Q: What surface does the binder cover? The target is an ECF subfamily RNA polymerase sigma-24 factor from Alphaproteobacteria, and the binder is a 64-residue minibinder.

Target: MFDRASRADQLEQGLRRYLPRLFGYALSLTGDEEKAQDLVQECAMRALDAARVPADEAAFRAWLFKILRNLWIDRQRKSLESVLDTEESLLIPDLSASEGRLIDGITVHQALDRLSPAAREILCLVDLAGFTYMEAAELLEVPVGTVMSRISRARAALHAALQQSNVRALHAKRGS

Starting binder: MKEKTPAELLIDKLSDDGDWTYEDVKEEAKPAFSKMVRRVLKSEGYSDEEIEEEMKVIEPLIKV

Modelled complex:
């Protein structure tokens, strides 16, 4: 049985370990450094104020990322409330993608912004944060089959966005 | 006197003797994006050698 001081130290050590990955996830979701910093700061403060903290490392990671995701969803909902009367306003696809000219200098974050919010989220959980399909399914509250289909499409979409932008020299898989 | 941002206050709380800054957090995030891109390329059928070649182009585009 651990006392409160020892548990607080373990929480701070865990936060320090995961903060860079948490920031990367937040940046992937927001596309904006200042918004990502704000999300991470609020997530960490809620974690520091929590009455209970999971002791298992996998459970701790899932718990921490769930806090961040819930904060992000809440902010997306508030951002959309000015246009919430119609559900179609929740889907703002990035239509700026074009096959026109070689686009030099766009970042991986800009390519991620071209994906739908759902595709960006699943990609960031699985491929950036390292969640298993089962862990992601639990966090997102969807069937694992949904995770598997979403990650497959999200990976293809990011690959296509990278090819169109400034990595057109990617050696396409020539094999079939 | 400039007041610290909430993010800077968080970093101060988690630092040991000021050995860690927000710039360190950002730099430590870059490998996660690199790993994500590598996994995407692998899922799209690239060999390990092809992935390393493509990352020469992509790695400079990972900015945080």
């Amino acid at each position: 049985m651990f006392d409160r001081a020892s548990r607080a130290d373990q929480l701070e050590q865990g936060l320090r370990r995961y903060l860079p990955r948490l920031f990367g996830y937040a940046l992937s979701l927001t596309g904006d450094e200042e918004k990502a910093q704000d999300l991470v700061q609020e997530c960490a403060m809620r974690a520091l104020d929590a009455a209970r903290v999971p002791a298992d490392e996998a459970a701790f990671r899932a718990w921490l990322f769930k806090i961040l995701r819930n904060l992000w969803i809440d902010r997306q909902r508030k951002s959309l409330e000015s246009v919430l009367d119609t559900e179609e306003s929740l889907l703002i696809p990035d239509l700026s993608a074009s096959e026109g000219r070689l686009i030099d200098g766009i970042t991986v974050h800009q390519a991620l912004d071209r994906l739908s919010p759902a595709a960006r989220e699943i990609l960031c959980l699985v491929d950036l944060a390292g969640f298993t399909y089962m862990e992601a399914a639990e966090l997102l509250e969807v069937p694992v089959g949904t995770v598997m289909s979403r990650i497959s499409r999200a990976r293809a979409a990011l690959h296509a966005a990278l090819q169109q932008s400034n990595v057109r020299a990617l050696h396409a898989k020539r094999g079939s | 006197m400039k007041e610290k941002t909430p993010a800077e206050l968080l970093i101060d709380k988690l630092s040991d003797d000021g050995d860690w800054t927000y710039e360190d957090v950002k730099e430590e995030a870059k490998p996660a994006f690199s790993k994500m891109v590598r996994r995407v390329l692998k899922s799209e059928g690239y060999s390990d050698e092809e992935i390393e070649e493509e990352m020469k182009v992509i790695e400079p585009l990972i900015k945080v």

A: It covers a broad, mostly helical surface. One side runs from target E12 to L48, mixing nonpolar and charged residues. The other includes the loop ending at T107 and helices bearing V108, L128 and H159. Every structure and binding outcome here comes from computation, with no experimental measurement behind it.

Q: What does L14A do in the binder's first helix?

A: The mutant ranks lower. Alanine keeps the backbone hydrogen bond to target R16 but loses leucine's contacts with target E12 and L15, and binder K13 loses its salt bridge to E12. The short methyl group probably leaves this patch underfilled.

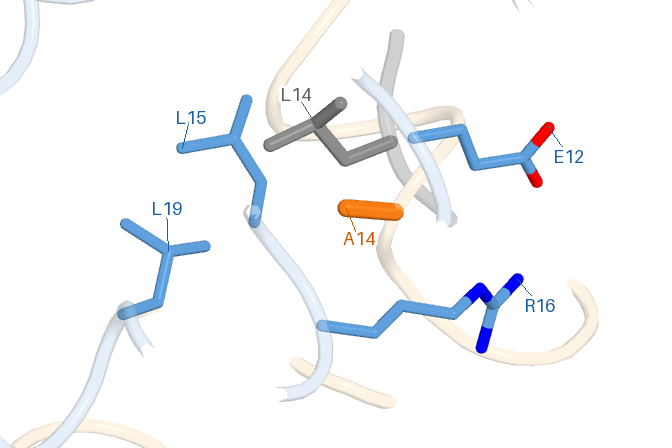
L14A beside target E12, L15 and R16, with the old side chain gray, the new one orange and target residues blue. Throughout, dashed lines are the polar contacts of just the one model drawn; a bond that most other predictions lack is treated as absent in the text.

Q: How about S15I, F33Y, V37R and V64L together?

A: Predicted binding is far weaker, and the complex cannot be placed reliably. In the working design, binder S15 grazes target R16, F33 lies against G24, L27, H109 and L128, V37 meets V108, and V64 meets F23 and L27. Adding a hydroxyl and a charge to largely nonpolar surroundings may be costly, but no edit can be singled out.

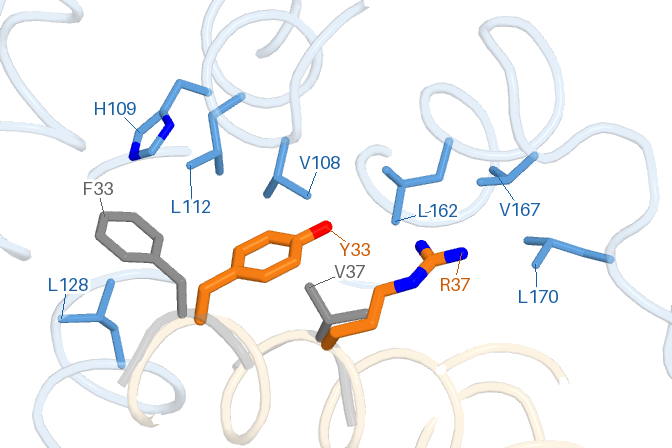
F33Y and V37R, overlaid on the working design's pose, near target V108, H109 and L128.

Q: And R39V, in the second helix?

A: The modelled interface deteriorates sharply, leaving no dependable pose. Binder R39 rests against target D127. A long, positive side chain suits that acidic neighbor, and valine presumably lacks both the reach and the charge.

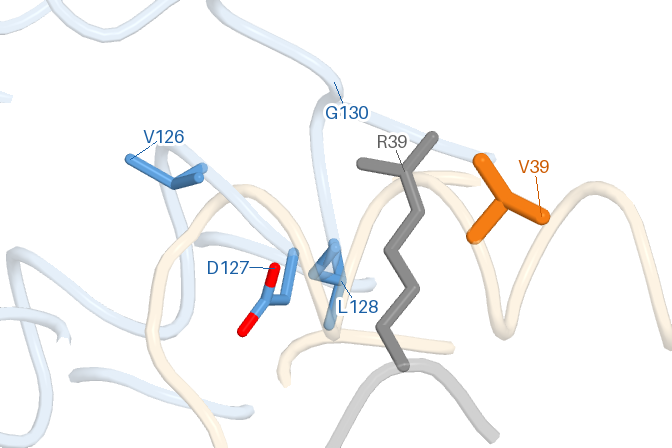
R39V, overlaid on the working design's pose, near target D127 and L128.

Q: What comes of V25F, V37M, Y46F and I62S?

A: This mutant ranks far worse, and its placement is uncertain. Beforehand, binder V25 touches target L19 and F23, V37 and I62 touch V108, and Y46 hydrogen-bonds to H159 and the H171 backbone. Removing the tyrosine hydroxyl, crowding position 25 or making position 62 polar could each contribute.

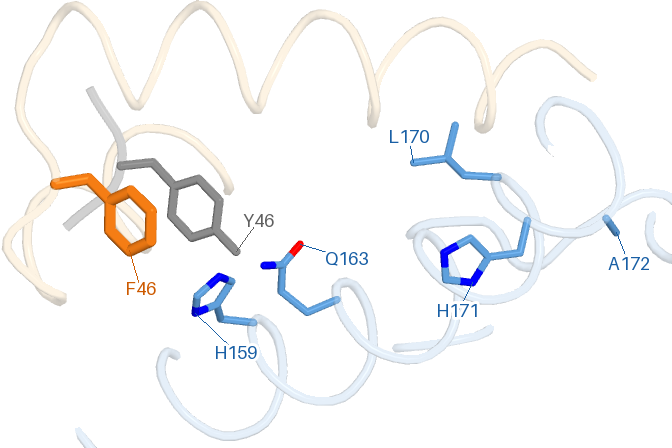
Y46F near target H159 and H171.

Q: What about L10F, S15L, D19F and Y46L?

A: Predicted binding is much weaker. Binder position 10 loses target A44, position 15 its faint touch on R16, and position 19 its salt bridge to R16. Leucine 46 only brushes target H159, without tyrosine's hydrogen bonds. Binder L41 gains H159, but E54 and I58 lose L170. These greasier side chains apparently fail to replace specific pairings, though their separate effects are unknown.

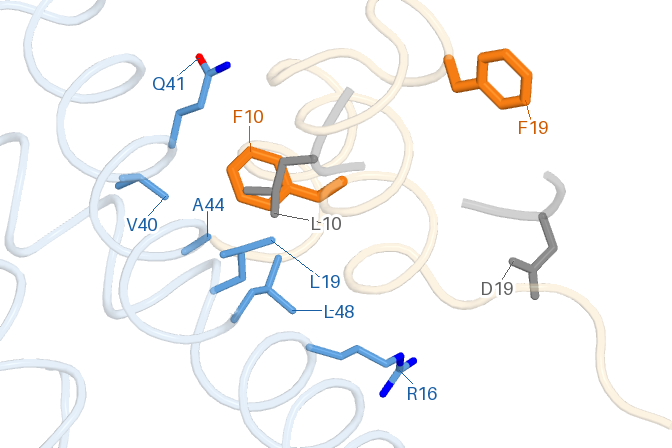
L10F and D19F near target R16, A44 and L48.

Q: How does F33L fare alone?

A: It ranks worse. Leucine retains target H109 and L128 but no longer reaches G24 and L27. The ring spans both sides of the site, and losing that coverage seems to outweigh the new contacts of binder Y22 with target Q37 and binder V57 with N166.

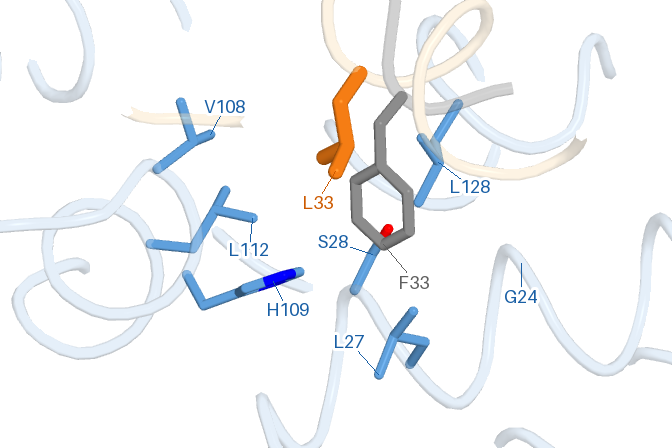
F33L among target G24, L27, H109 and L128.

Q: And L41M, also in the second helix?

A: The mutant ranks far lower, with no trustworthy bound arrangement. Binder L41 makes only glancing contact with target H159 and L170, so the contacts do not explain a loss this large.

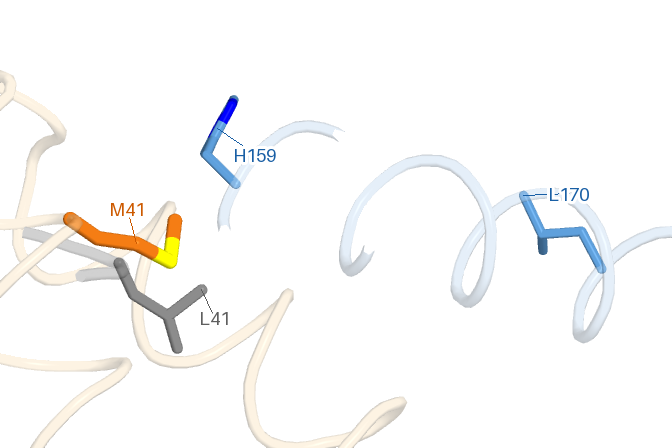
L41M near target H159 and L170.

Q: What happens with A32Y?

A: The modelled interface improves. Alanine touches only target L128, while tyrosine keeps that contact, lies against R21 and hydrogen-bonds to it. Binder A29 also settles against target P20. A ring with a polar tip seems well suited to a spot between leucine and arginine. A32Y joins the working design.

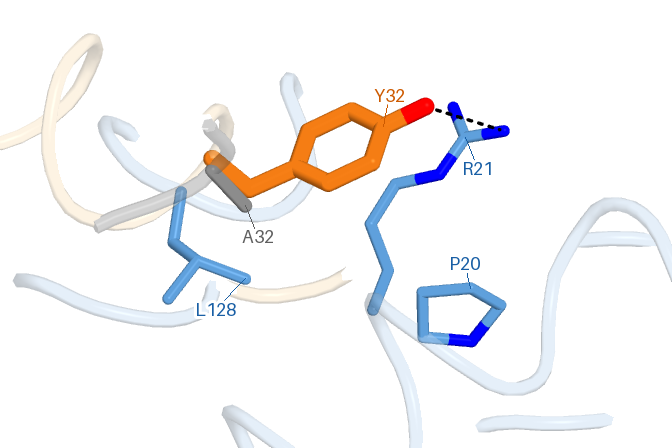
A32Y beside target P20, R21 and L128.

Q: Does E44Q change anything?

A: The ranking is about the same, so the edit is not kept. Glutamine preserves glutamate's contact with target H159 and adds A156, while binder W20 gains P20. The negative charge appears dispensable here.

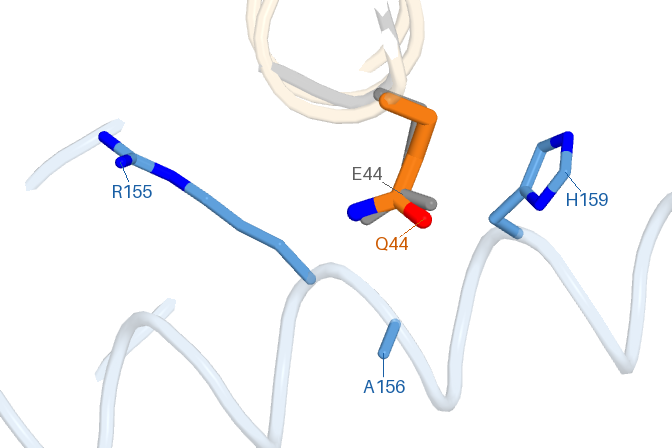
E44Q near target R155, A156 and H159.

Q: What about A29K?

A: Predicted binding is far weaker, and no convincing pose emerges. Binder A29 sits against target P20 in the working design. That spot probably has little room for a long, charged lysine.

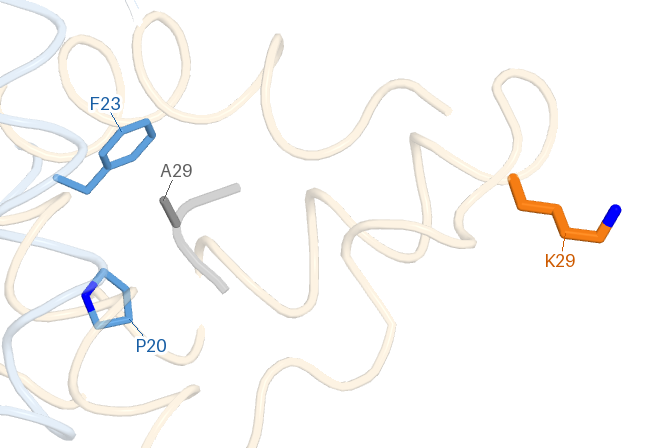
A29K, overlaid on the working design's pose, near target P20 and F23.

Q: How do D16W, Y32W, F33H and R39H fare together?

A: The modelled interface deteriorates. Binder D16's salt bridge to target R16 disappears. Tryptophan 32 still touches target R21 and L128 but lacks the hydrogen bond. Histidine 33 keeps L128 while losing G24, H109 and L112, and histidine 39 touches target D127 without the salt bridge arginine makes in the working design. The lost polar pairings and packing plausibly share the cost.

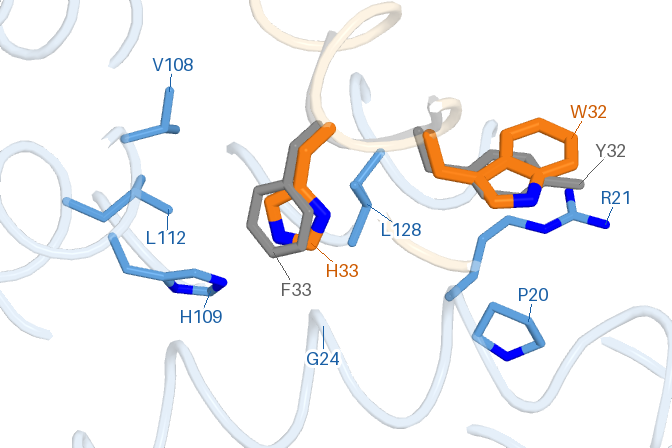
F33H and Y32W near target R21, G24, H109 and L128.

Q: And K35G, in the second helix?

A: Predicted binding is essentially unchanged, and the working design stays. Lysine and glycine alike only skim target D127, although binder R39 gains a hydrogen bond to that residue's backbone. The lysine seems to add little to the interface.

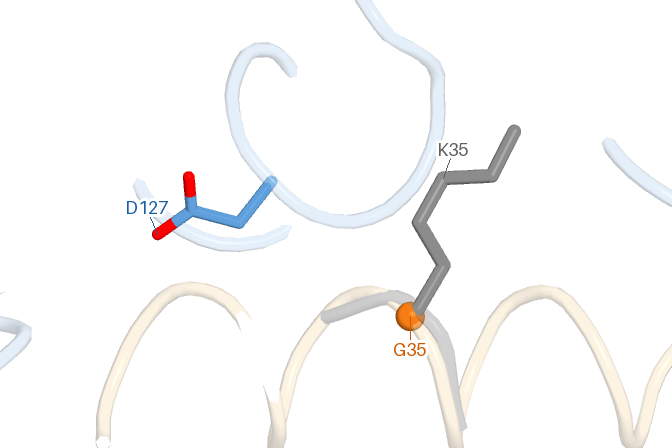
K35G near target D127.

Q: What do A7F, F33M, E44Q and E54K do?

A: The mutant ranks higher, and all four edits enter the working design. Binder A7 has no lasting target contact, whereas phenylalanine reaches target L19, F23, Q37, V40 and Q41. Methionine 33 keeps H109 but gives up G24, L112 and L128. Glutamine 44 stays against H159, and lysine 54 loses glutamate's contact with L170. Elsewhere, binder T5 gains a hydrogen bond to target Q37 and D19 a salt bridge to R16, while Y46 loses its bond to the H171 backbone.

A ring filling a partly nonpolar patch could offset these losses, but A7F is not tested alone and cannot take the credit. Only E44Q has been isolated, with little effect.

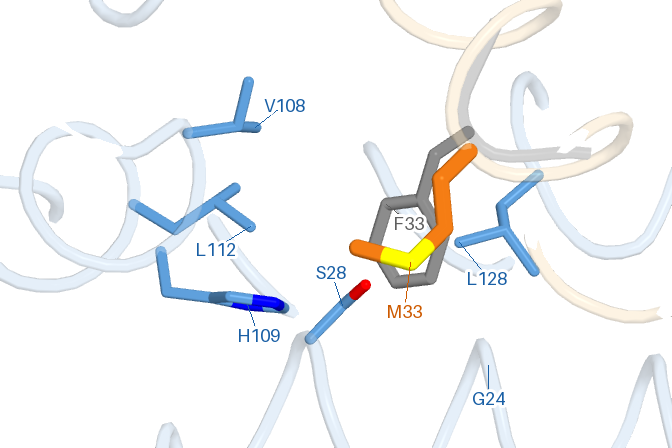
F33M near target G24, H109, L112 and L128.

Q: What does V37M do alone?

A: It ranks about level and is left out. Methionine keeps valine's contact with target V108 and extends to L158 and L162, but binder V40 loses L158, so the contacts may largely be a trade. This suggests V37M was not the main trouble in the earlier combination, although the background now differs.

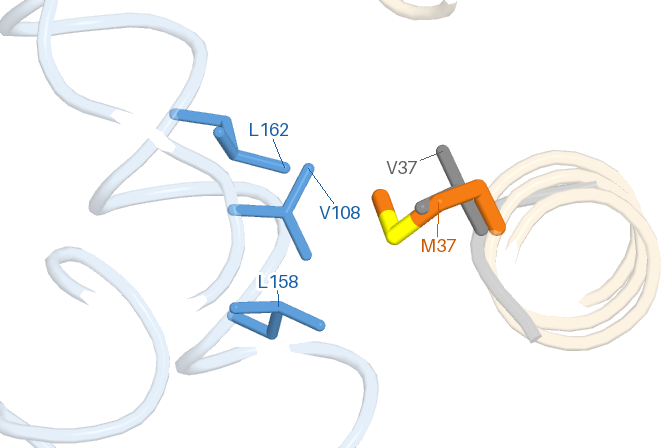
V37M beside target V108, L158 and L162.

Q: How about L14Q, S15A, K35E and L61E?

A: Predicted binding is weaker. Glutamine 14 only grazes target R16, losing leucine's backbone hydrogen bond and its contacts with E12 and L15. Alanine 15 drops a faint touch on R16, and position 35 still skims D127. Glutamate 61 meets target T107 in place of G105 and I106, and the backbone hydrogen bond with V108 goes. Binder F7 also shifts from target F23 toward A44. Making both leucines polar is a likely cause, consistent with L14A, but the edits are not separated.

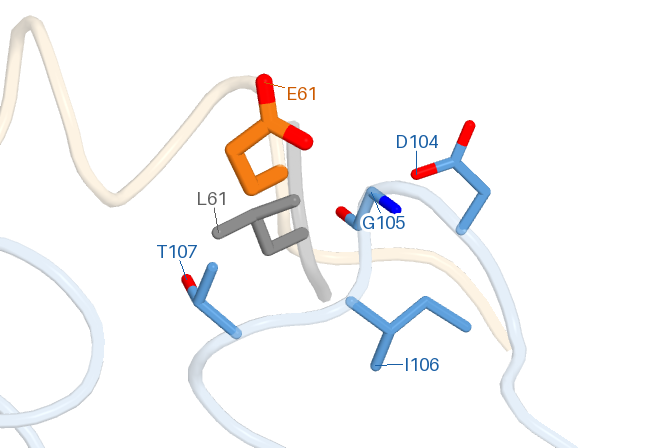
L61E beside target G105, I106 and T107.

Q: And I51V, in the third helix?

A: The ranking hardly moves, and the edit is not adopted. Neither side chain makes sustained contact with the target, which probably explains why removing a methyl group matters so little.

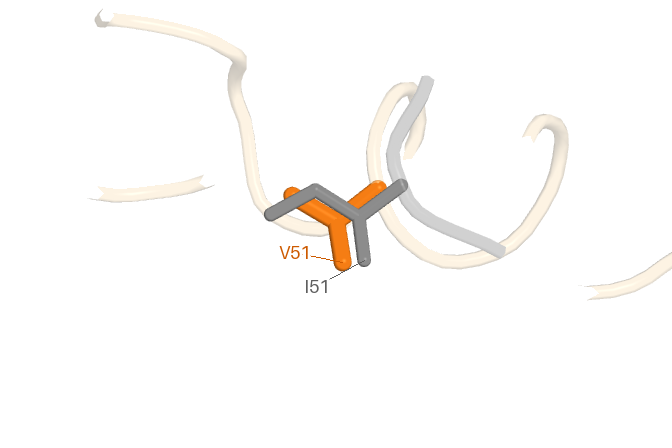
I51V, with no target residue close enough to be drawn.

Q: Which design comes out best overall?

A: The one carrying A7F, A32Y, F33M, E44Q and E54K. It ranks better than the start, and its interface is predicted with confidence. Y32 still lies against target R21 and L128, though its hydrogen bond to R21 is absent from this model.

Final binder: MKEKTPFELLIDKLSDDGDWTYEDVKEEAKPYMSKMVRRVLKSQGYSDEEIEEKMKVIEPLIKV

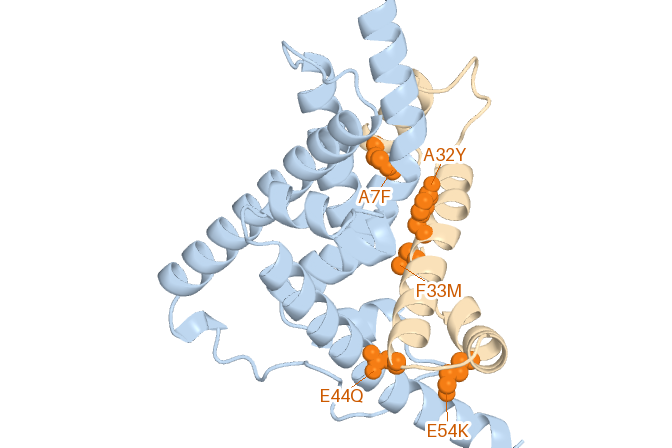
The final complex, with the target pale blue, the binder pale orange and side chains that differ from the start as orange spheres.

Q: What does this target want from a binder?

A: The predictions favor nonpolar coverage on both sides of the site, edged with specific polar partners. Single edits support leucine at binder position 14 against target E12 and L15, a small residue at 29 against P20, tyrosine at 32 between R21 and L128, and arginine at 39 beside D127. Leucine at 41 also matters, for unclear reasons. At 33, phenylalanine ranks above leucine, while methionine is accommodated alongside other edits.

Combined edits give less certain support for an aromatic ring at binder position 7 near target L19 and F23, aspartates at 16 and 19 near R16, tyrosine at 46 bonding to H159, and leucine at 61 along the G105 to V108 stretch. Binder M36 and V40 also carry contacts, to target L128 and H159 among others, but are never varied. Positions 35, 37, 44 and 51 tolerate the edits made there singly.

The predictions disfavor shrinking L14, putting a long charged residue at 29, and trading salt bridges or hydrogen bonds for nonpolar side chains that cannot replace them.